# Redesigning a minibinder against CheD

The target was the probable chemoreceptor glutamine deamidase CheD, from bacteria.

Target sequence: MTLEGNVIVGIAESAVVRVPLVLETKALGSCLGVAIYDCVAHSAGLLHAMLPERSAARSSARHKNSKFVDSGIRELVDGILKIGGKRLNLRAKIAGGANMFPSIQSSAPGIGARNYETALAVLDDLGIPLVASDVGGNYGRSVLFFTKTLQMLIKSINAADKTT

Starting binder: MKEVKRLLKKMERLASELKAAGPKAEDHYKRYKKLFKIFMKAAANPNITEKEIAFLAFLLRQAEIEIDYYIDLALN

Modelled complex:
């Protein structure tokens, strides 16, 4: 609910807007926050995805596209195009993808790293340039995306706010 | 408070699947149990702030996501 002016994107959700608004998502740990926007029209969307790929998930047919990075990004792009966005104008900014429990040993990339890797692959497939990213680490993030300026404000507990 | 109860009930329902999922899921489950004990102590503290309890709930959610992911990998 946006009673205070922001469009709130919850876990495993996405939103697309045509008018000047602020898109916000909180509590990004290993989850990935993906903003995609038309750099001319300023139509934009924000995704809060939990897992890399839809095909690997148990009972995947019962889950929203926006739960997964791969299907979530494709759905976000489709939503922006449907409201008049142009493919050649689309750009992306990404935050999140942390490894919240680094003391648990693993030789393979964790979920956060895999989320980011999947996002890069999908964006490359779609021809959408990644303009900025703030990923990894072992701390939580919140994101505000300002459609008026196309800036992403990233808030975290352990660092000063970052704007890209 | 509801979010933590939901998470605990989910973990109890998945107990049988943890045996099949292997050591990564088990390690995250050990983390979850430790965090849950810390959360319950904090929730009983009359001086706990909403921000502090929300952060512990966030960590419990992160551990749940890891557990669920590794169970899904093992069972697919």
């Amino acid at each position: 609910m946006t009673l205070e002016g922001n469009v709130i994107v919850g876990i495993a959700e996405s939103a697309v807007v045509r008018v000047p608004l602020v898109l916000e998502t909180k509590a990004l740990g290993s989850c990935l926050g993906v903003a995609i926007y038309d750099c001319v029209a300023h139509s934009a969307g924000l995704l809060h995805a939990m897992l890399p790929e839809r095909s690997a998930a148990r009972s995947s047919a019962r889950h929203k596209n926006s739960k997964f990075v791969d299907s979530g990004i494709r759905e976000l792009v489709d939503g922006i195009l449907k409201i008049g966005g142009k493919r050649l104008n689309l750009r992306a900014k990404i935050a999140g993808g942390a490894n919240m429990f680094p003391s648990i040993q693993s030789s393979a990339p964790g979920i956060g790293a895999r989320n980011y890797e999947t996002a890069l692959a999908v964006l490359d497939d779609l021809g959408i340039p990644l303009v900025a990213s703030d990923v990894g680490g072992n701390y939580g993030r919140s994101v505000l995306f300002f459609t008026k300026t196309l800036q992403m404000l990233i808030k975290s507990i352990n660092a000063a706010d970052k704007t890209t | 408070m509801k979010e933590v109860k939901r998470l605990l009930k989910k973990m109890e329902r998945l107990a049988s699947e943890l045996k099949a999922a292997g050591p990564k899921a088990e390690d995250h489950y050990k983390r979850y149990k430790k965090l849950f004990k810390i959360f319950m102590k904090a929730a009983a503290n009359p001086n706990i702030t909403e921000k502090e309890i929300a952060f512990l709930a966030f960590l419990l959610r992160q551990a749940e996501i890891e557990i669920d992911y590794y169970i899904d990998l093992a069972l697919n």

All structures and outcomes here came from computational prediction, and none was confirmed by experiment.

## Round 1: K24Q and F58Q

In the starting binder, the first template, K24 on helix 2 hydrogen-bonded to target S106, and F58 on helix 3 lay against target A27, L28, G29, M100 and G140. With the replacements K24Q and F58Q, predicted affinity fell sharply. The variant could not be placed reliably. Glutamine may have suited the ring's largely nonpolar site poorly, although K24Q could also have contributed.

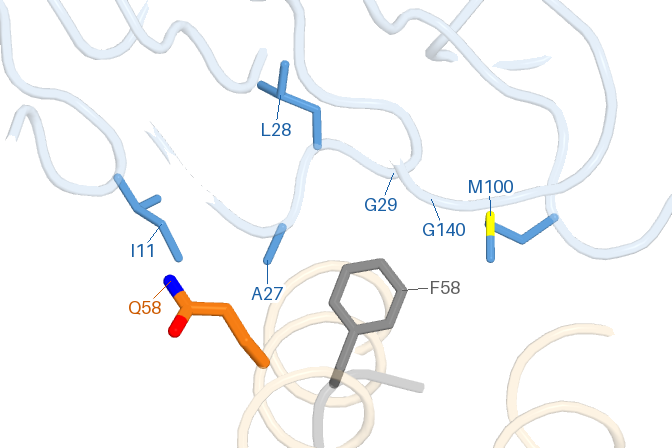
F58Q, with the old side chain gray, the new one orange, and target residues including A27, M100 and G140 blue. Throughout, dashed lines are the polar contacts of just the one model drawn; some don't hold up in repeat predictions, and the text doesn't count them.

## Round 2: L14I and N76T

Binder L14, on helix 1, had no persistent target contact, while the terminal N76 hydrogen-bonded to the backbone of target A56. Relative to the template, L14I with N76T was predicted to bind about equally. I14 remained uninvolved and T76 rested on target A57, suggesting that the terminal hydrogen bond was dispensable. The template stood.

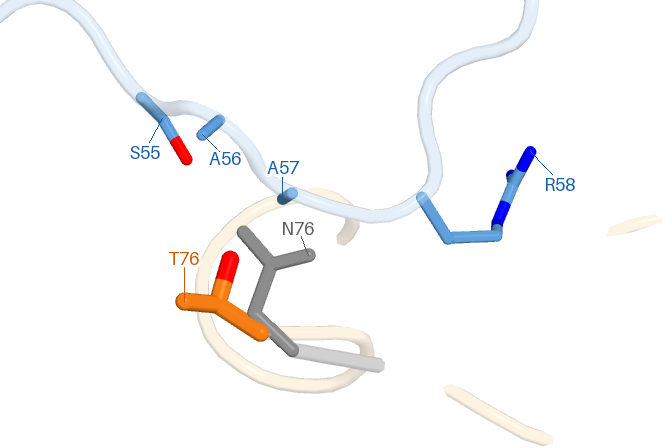
N76T beside target A56, A57 and R58.

## Round 3: K24Y and I65S

These replacements altered K24, the partner of target S106, and I65, which touched target M50 from helix 3. The variant was expected to bind far less avidly than the template. No dependable complex emerged. Serine may have been too small and polar to cover methionine, but its effect was inseparable from that of K24Y.

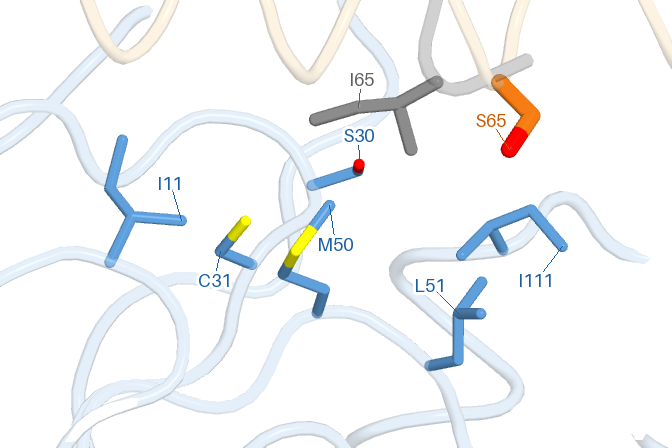
I65S near target I11, M50 and L51.

## Round 4: R31H and I65A

R31, on helix 2, lay along target F101 and I104 and hydrogen-bonded to S103; binder I65 met target M50. For R31H with I65A, the prediction was much weaker binding. The docking was uncertain. Both side chains became shorter and may no longer have reached their partners.

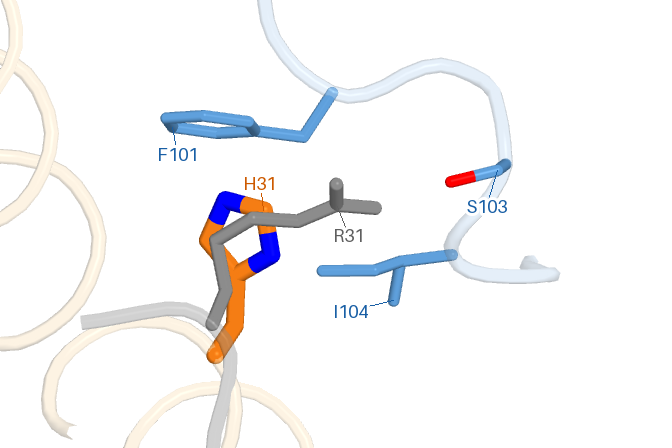
R31H overlaid on the template's pose, with target F101, S103 and I104.

## Round 5: F58W and I65L

Conservative replacements came next, at F58, which covered the target patch from A27 to G29 plus M100 and G140, and at I65, beside target M50. The pair impaired predicted binding and was dropped. L65 retained M50, but W58 lost L28, and binder F55 lost target I157. The larger ring may have displaced helix 3, so hydrophobicity alone did not appear sufficient.

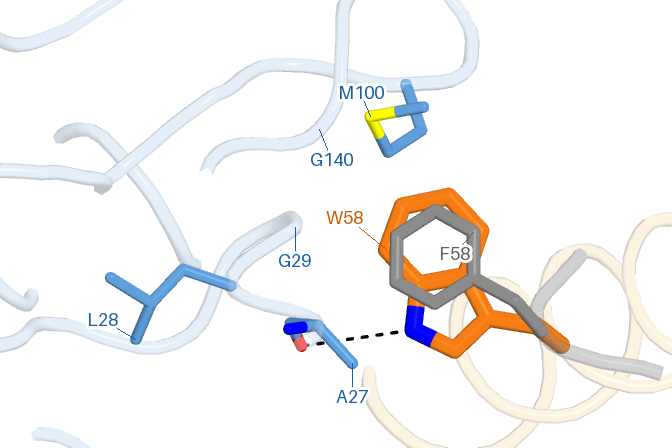
F58W against target A27, L28, G29, M100 and G140.

## Round 6: F58R and R61Q

F58 occupied the same nonpolar patch, and nearby binder R61 only grazed target I11. Introducing F58R and R61Q gave far looser predicted binding. No trustworthy arrangement was found. Burying a charge in place of the ring was the likelier cause, given how little R61 had touched.

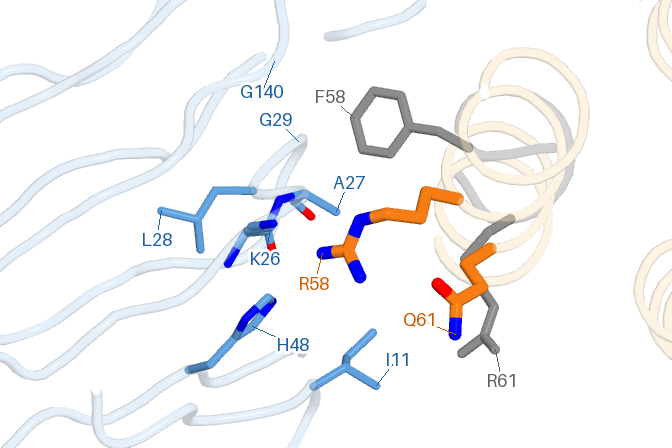
F58R and R61Q overlaid on the template's pose, near target I11, A27, L28 and G140.

## Round 7: F55M and L59Q

On helix 3, F55 contacted target I157, and L59 brushed target M100 and F101. Through F55M and L59Q, computed affinity rose greatly, and the variant became the template.

M55 kept I157, and Q59 settled against F101. On helix 2, R31 gained contact with target S106, and Y32 and L35 with I104. Binder E17 lost its salt bridge to target R58, H28 left I104, and R31 left F101. The benefit may have come from reseating helix 2 along this target loop, though neither replacement could be credited alone.

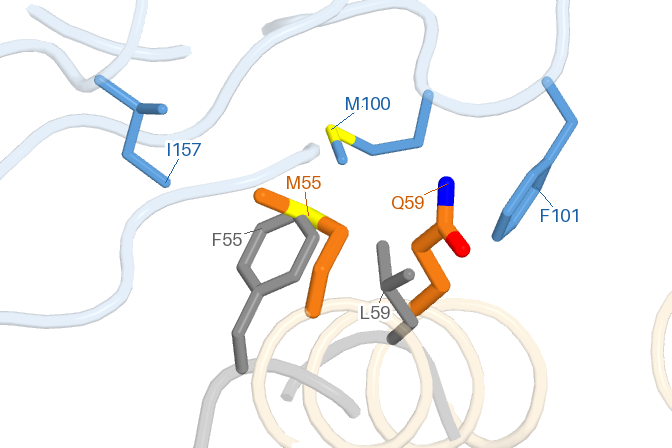
F55M and L59Q with target M100, F101 and I157.

## Round 8: L14F and Y69V

L14 made no lasting target contact, whereas Y69, on helix 3, touched target L51, P52 and I111 and hydrogen-bonded to R114. Relative to the template, L14F with Y69V was predicted to bind far worse. Its position on the target was unresolved. Either losing the tyrosine's contacts or crowding the binder's interior with phenylalanine could have been responsible.

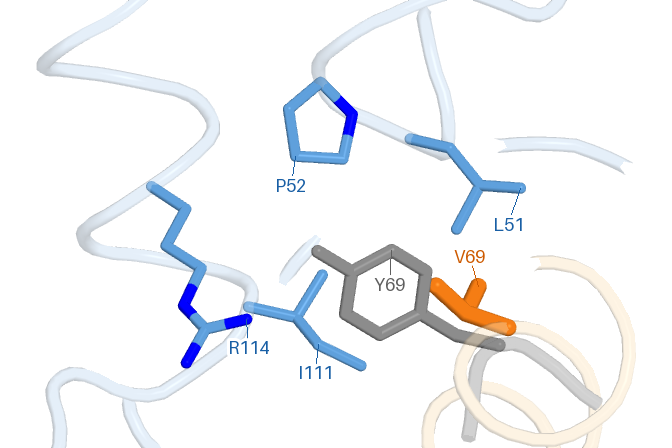
Y69V overlaid on the template's pose, with target L51, P52, I111 and R114.

## Round 9: L14F and D27H

Neither L14 nor D27, on helix 2, consistently touched the target in this template. The L14F, D27H variant was likely to bind much less avidly. The new residues did not engage the target either, so contacts offered no explanation. L14F was shared with round 8, raising the suspicion that it disturbed the binder's fold.

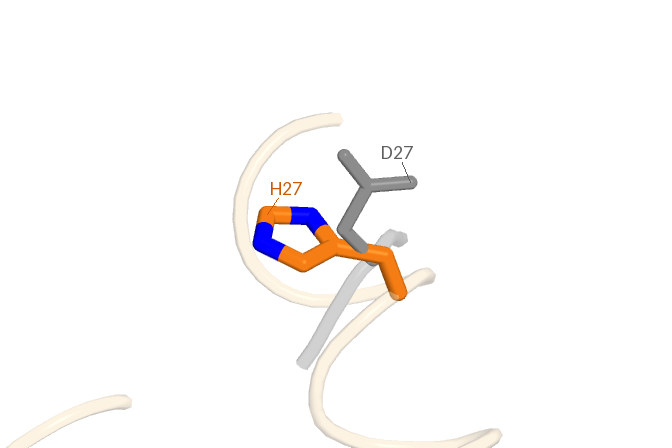
D27H, with no target residue close enough to draw.

## Round 10: A15L and Y69V

A15, on helix 1, lacked a regular target partner; Y69 still met target L51, P52, I111 and R114. For A15L with Y69V, the prediction was stronger binding, and this became the template.

L15 stayed out of contact, and V69 kept L51 and I111. Binder Q62 moved its backbone hydrogen bonding from target S30 to A27 and G29, while I65 shifted from target M50 to I11. The smaller valine may have let helix 3 settle differently, although A15L could have helped indirectly. Its acceptance here cast further suspicion on L14F in round 8.

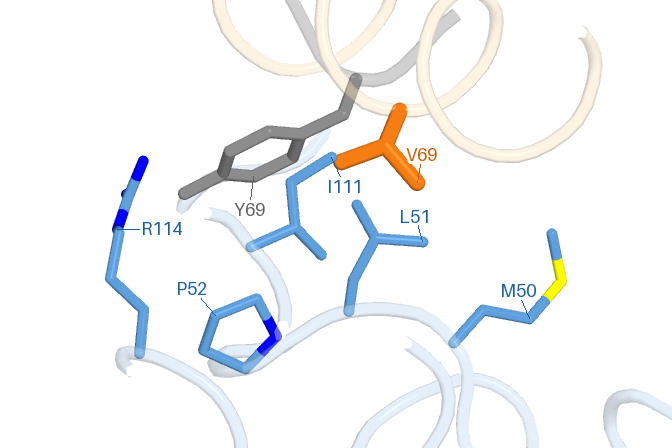
Y69V among target M50, L51, P52, I111 and R114.

## Round 11: K34G and V69Y

K34, on helix 2, leaned on target I104, and V69 on target L51 and I111. Together, K34G and V69Y severely impaired predicted binding. G34 lost I104. Y69 regained P52 and R114, binder Q62 and I65 returned to their earlier partners, and D72 reached target A57. The reversal supported a link between residue 69 and the seating of helix 3, but glycine may also have destabilized helix 2.

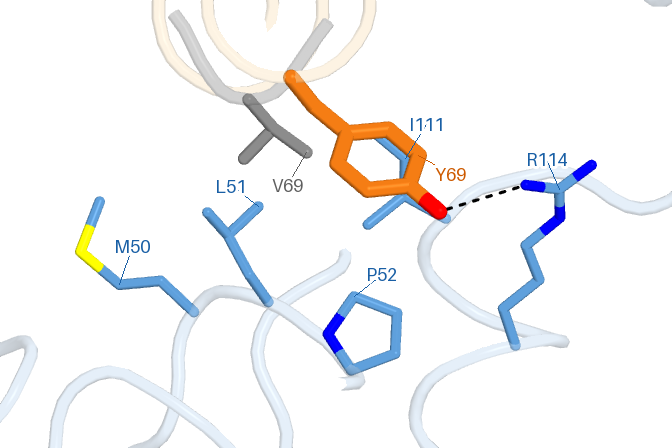
V69Y beside target L51, P52, I111 and R114.

## Round 12: D72M and L75N

Near the end of helix 3, D72 formed a salt bridge with target K67; in the tail, L75 contacted target R58. Introducing D72M and L75N tightened predicted binding, giving a new template. M72 lay against target L51 and K67, while N75 only skimmed R58. Nonpolar packing on leucine and the lysine's hydrocarbon stem may have outweighed the salt bridge, though the replacements were not tested separately.

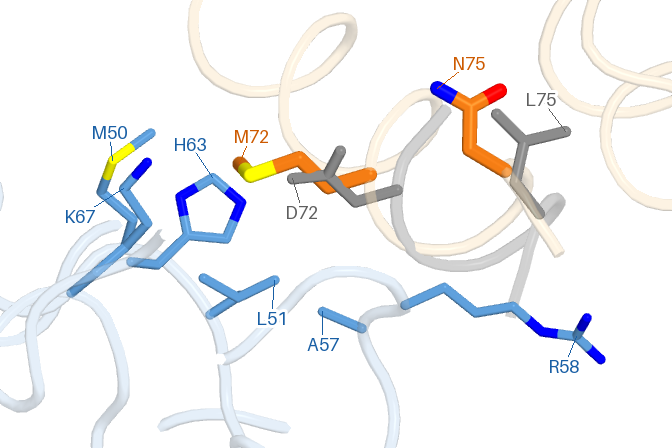
D72M and L75N near target L51, R58 and K67.

## Round 13: A54S and N75E

A54, on helix 3, had no sustained target contact, and N75 was at the fringe of target R58. With A54S and N75E, predicted affinity held roughly steady, and the template was retained. Neither new residue engaged the target. An acid placed near arginine thus did not guarantee a salt bridge, perhaps because the tail was mobile.

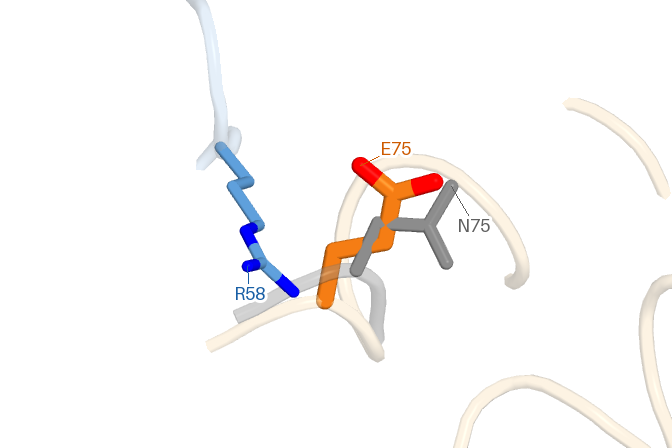
N75E near target R58.

## Round 14: R31E and E66F

R31 now hydrogen-bonded to the backbone of target I104 and lay along I104 and S106; E66, on helix 3, nestled against target S30, F101 and I111. Relative to the template, R31E with E66F was expected to bind far worse. The complex could not be modelled with confidence. Glutamate could not donate arginine's hydrogen bond, and phenylalanine may have crowded the site of E66.

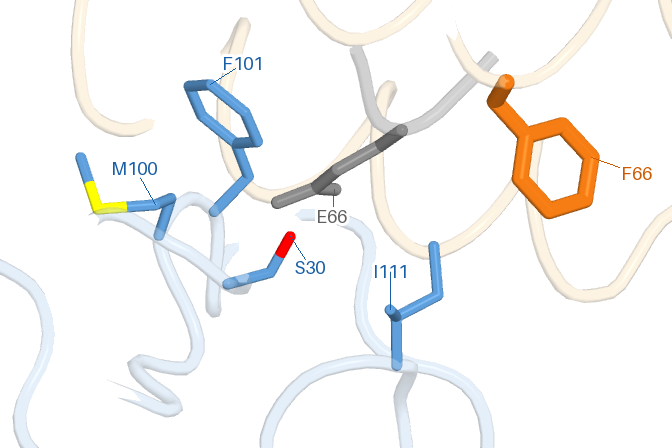
E66F overlaid on the template's pose, with target S30, M100, F101 and I111.

## Round 15: M55D and Q59L

M55 touched target I157, and Q59 touched target F101. The M55D, Q59L variant was predicted to bind about as well as the template, which was kept. D55 lost I157, while L59 maintained F101. Unless the effects cancelled, neither residue introduced in round 7 was essential by this stage.

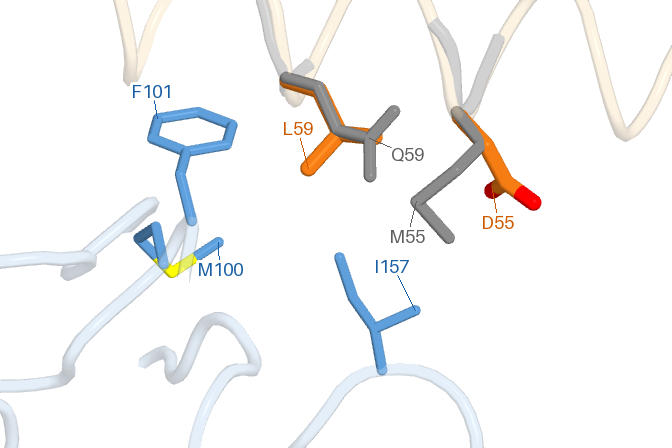
M55D and Q59L with target M100, F101 and I157.

## Round 16: L35Q and E66R

L35, on helix 2, covered target F101 and I104, and E66 adjoined target S30, F101 and I111. For L35Q with E66R, the prediction was far weaker binding. No reliable binding mode appeared. Glutamine made a hydrophobic contact polar, and arginine added length and reversed a charge; either could have disrupted the packing around F101.

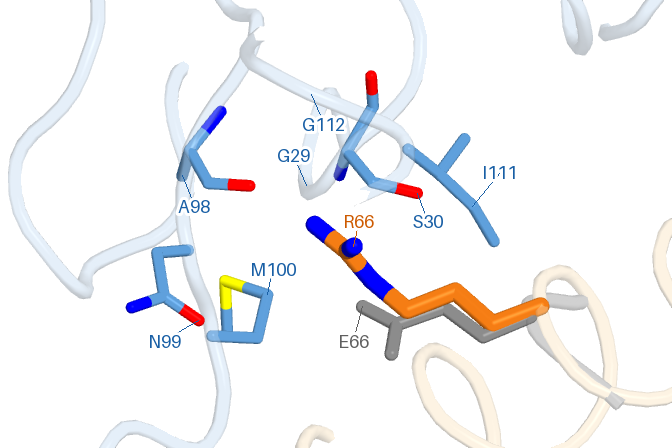
E66R overlaid on the template's pose, near target S30, M100 and I111.

## What the predictions favored against CheD

The best design came from round 12 and carried A15L, F55M, L59Q, Y69V, D72M and L75N. It had a confidently modelled interface and was predicted to bind far better than the starting binder.

Final binder: MKEVKRLLKKMERLLSELKAAGPKAEDHYKRYKKLFKIFMKAAANPNITEKEIAMLAFQLRQAEIEIDVYIMLANN

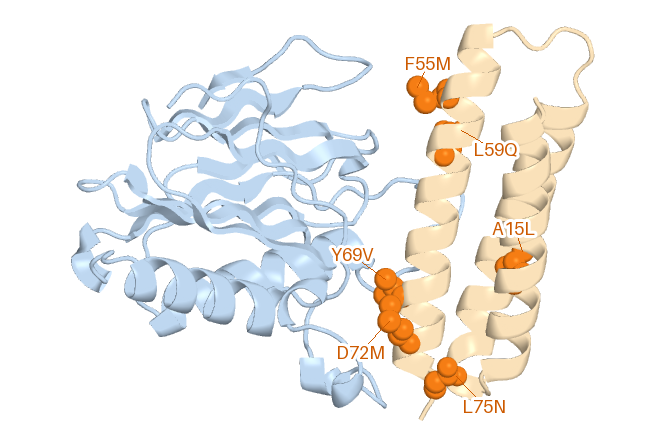
The final complex, with the target pale blue, the binder pale orange and the changed side chains as orange spheres.

The predictions favored enclosing target F101 and I104 between binder helices 2 and 3. Hydrophobic L35 touched both, Y32 and K34 flanked I104, and F39, Q59, Q62, A63 and E66 surrounded F101. Hydrogen-bond donors engaged the target backbone: R31 at I104, and Q62 at A27 and G29.

Along helix 3, the favored side chains were phenylalanine at 58 over target A27, M100 and G140, isoleucine at 65 against I11, compact valine at 69 against M50, L51 and I111, and methionine at 72 against L51 and K67. Binder positions 54, 55, 59, 75 and 76 appeared more tolerant.

Because replacements came in pairs, individual warnings remained inferences. The predictions discouraged polar or larger residues at binder position 58, small ones at 65, replacing R31 or E66, making 35 polar, glycine at 34, and phenylalanine at 14, even though that position made no steady contact with the target.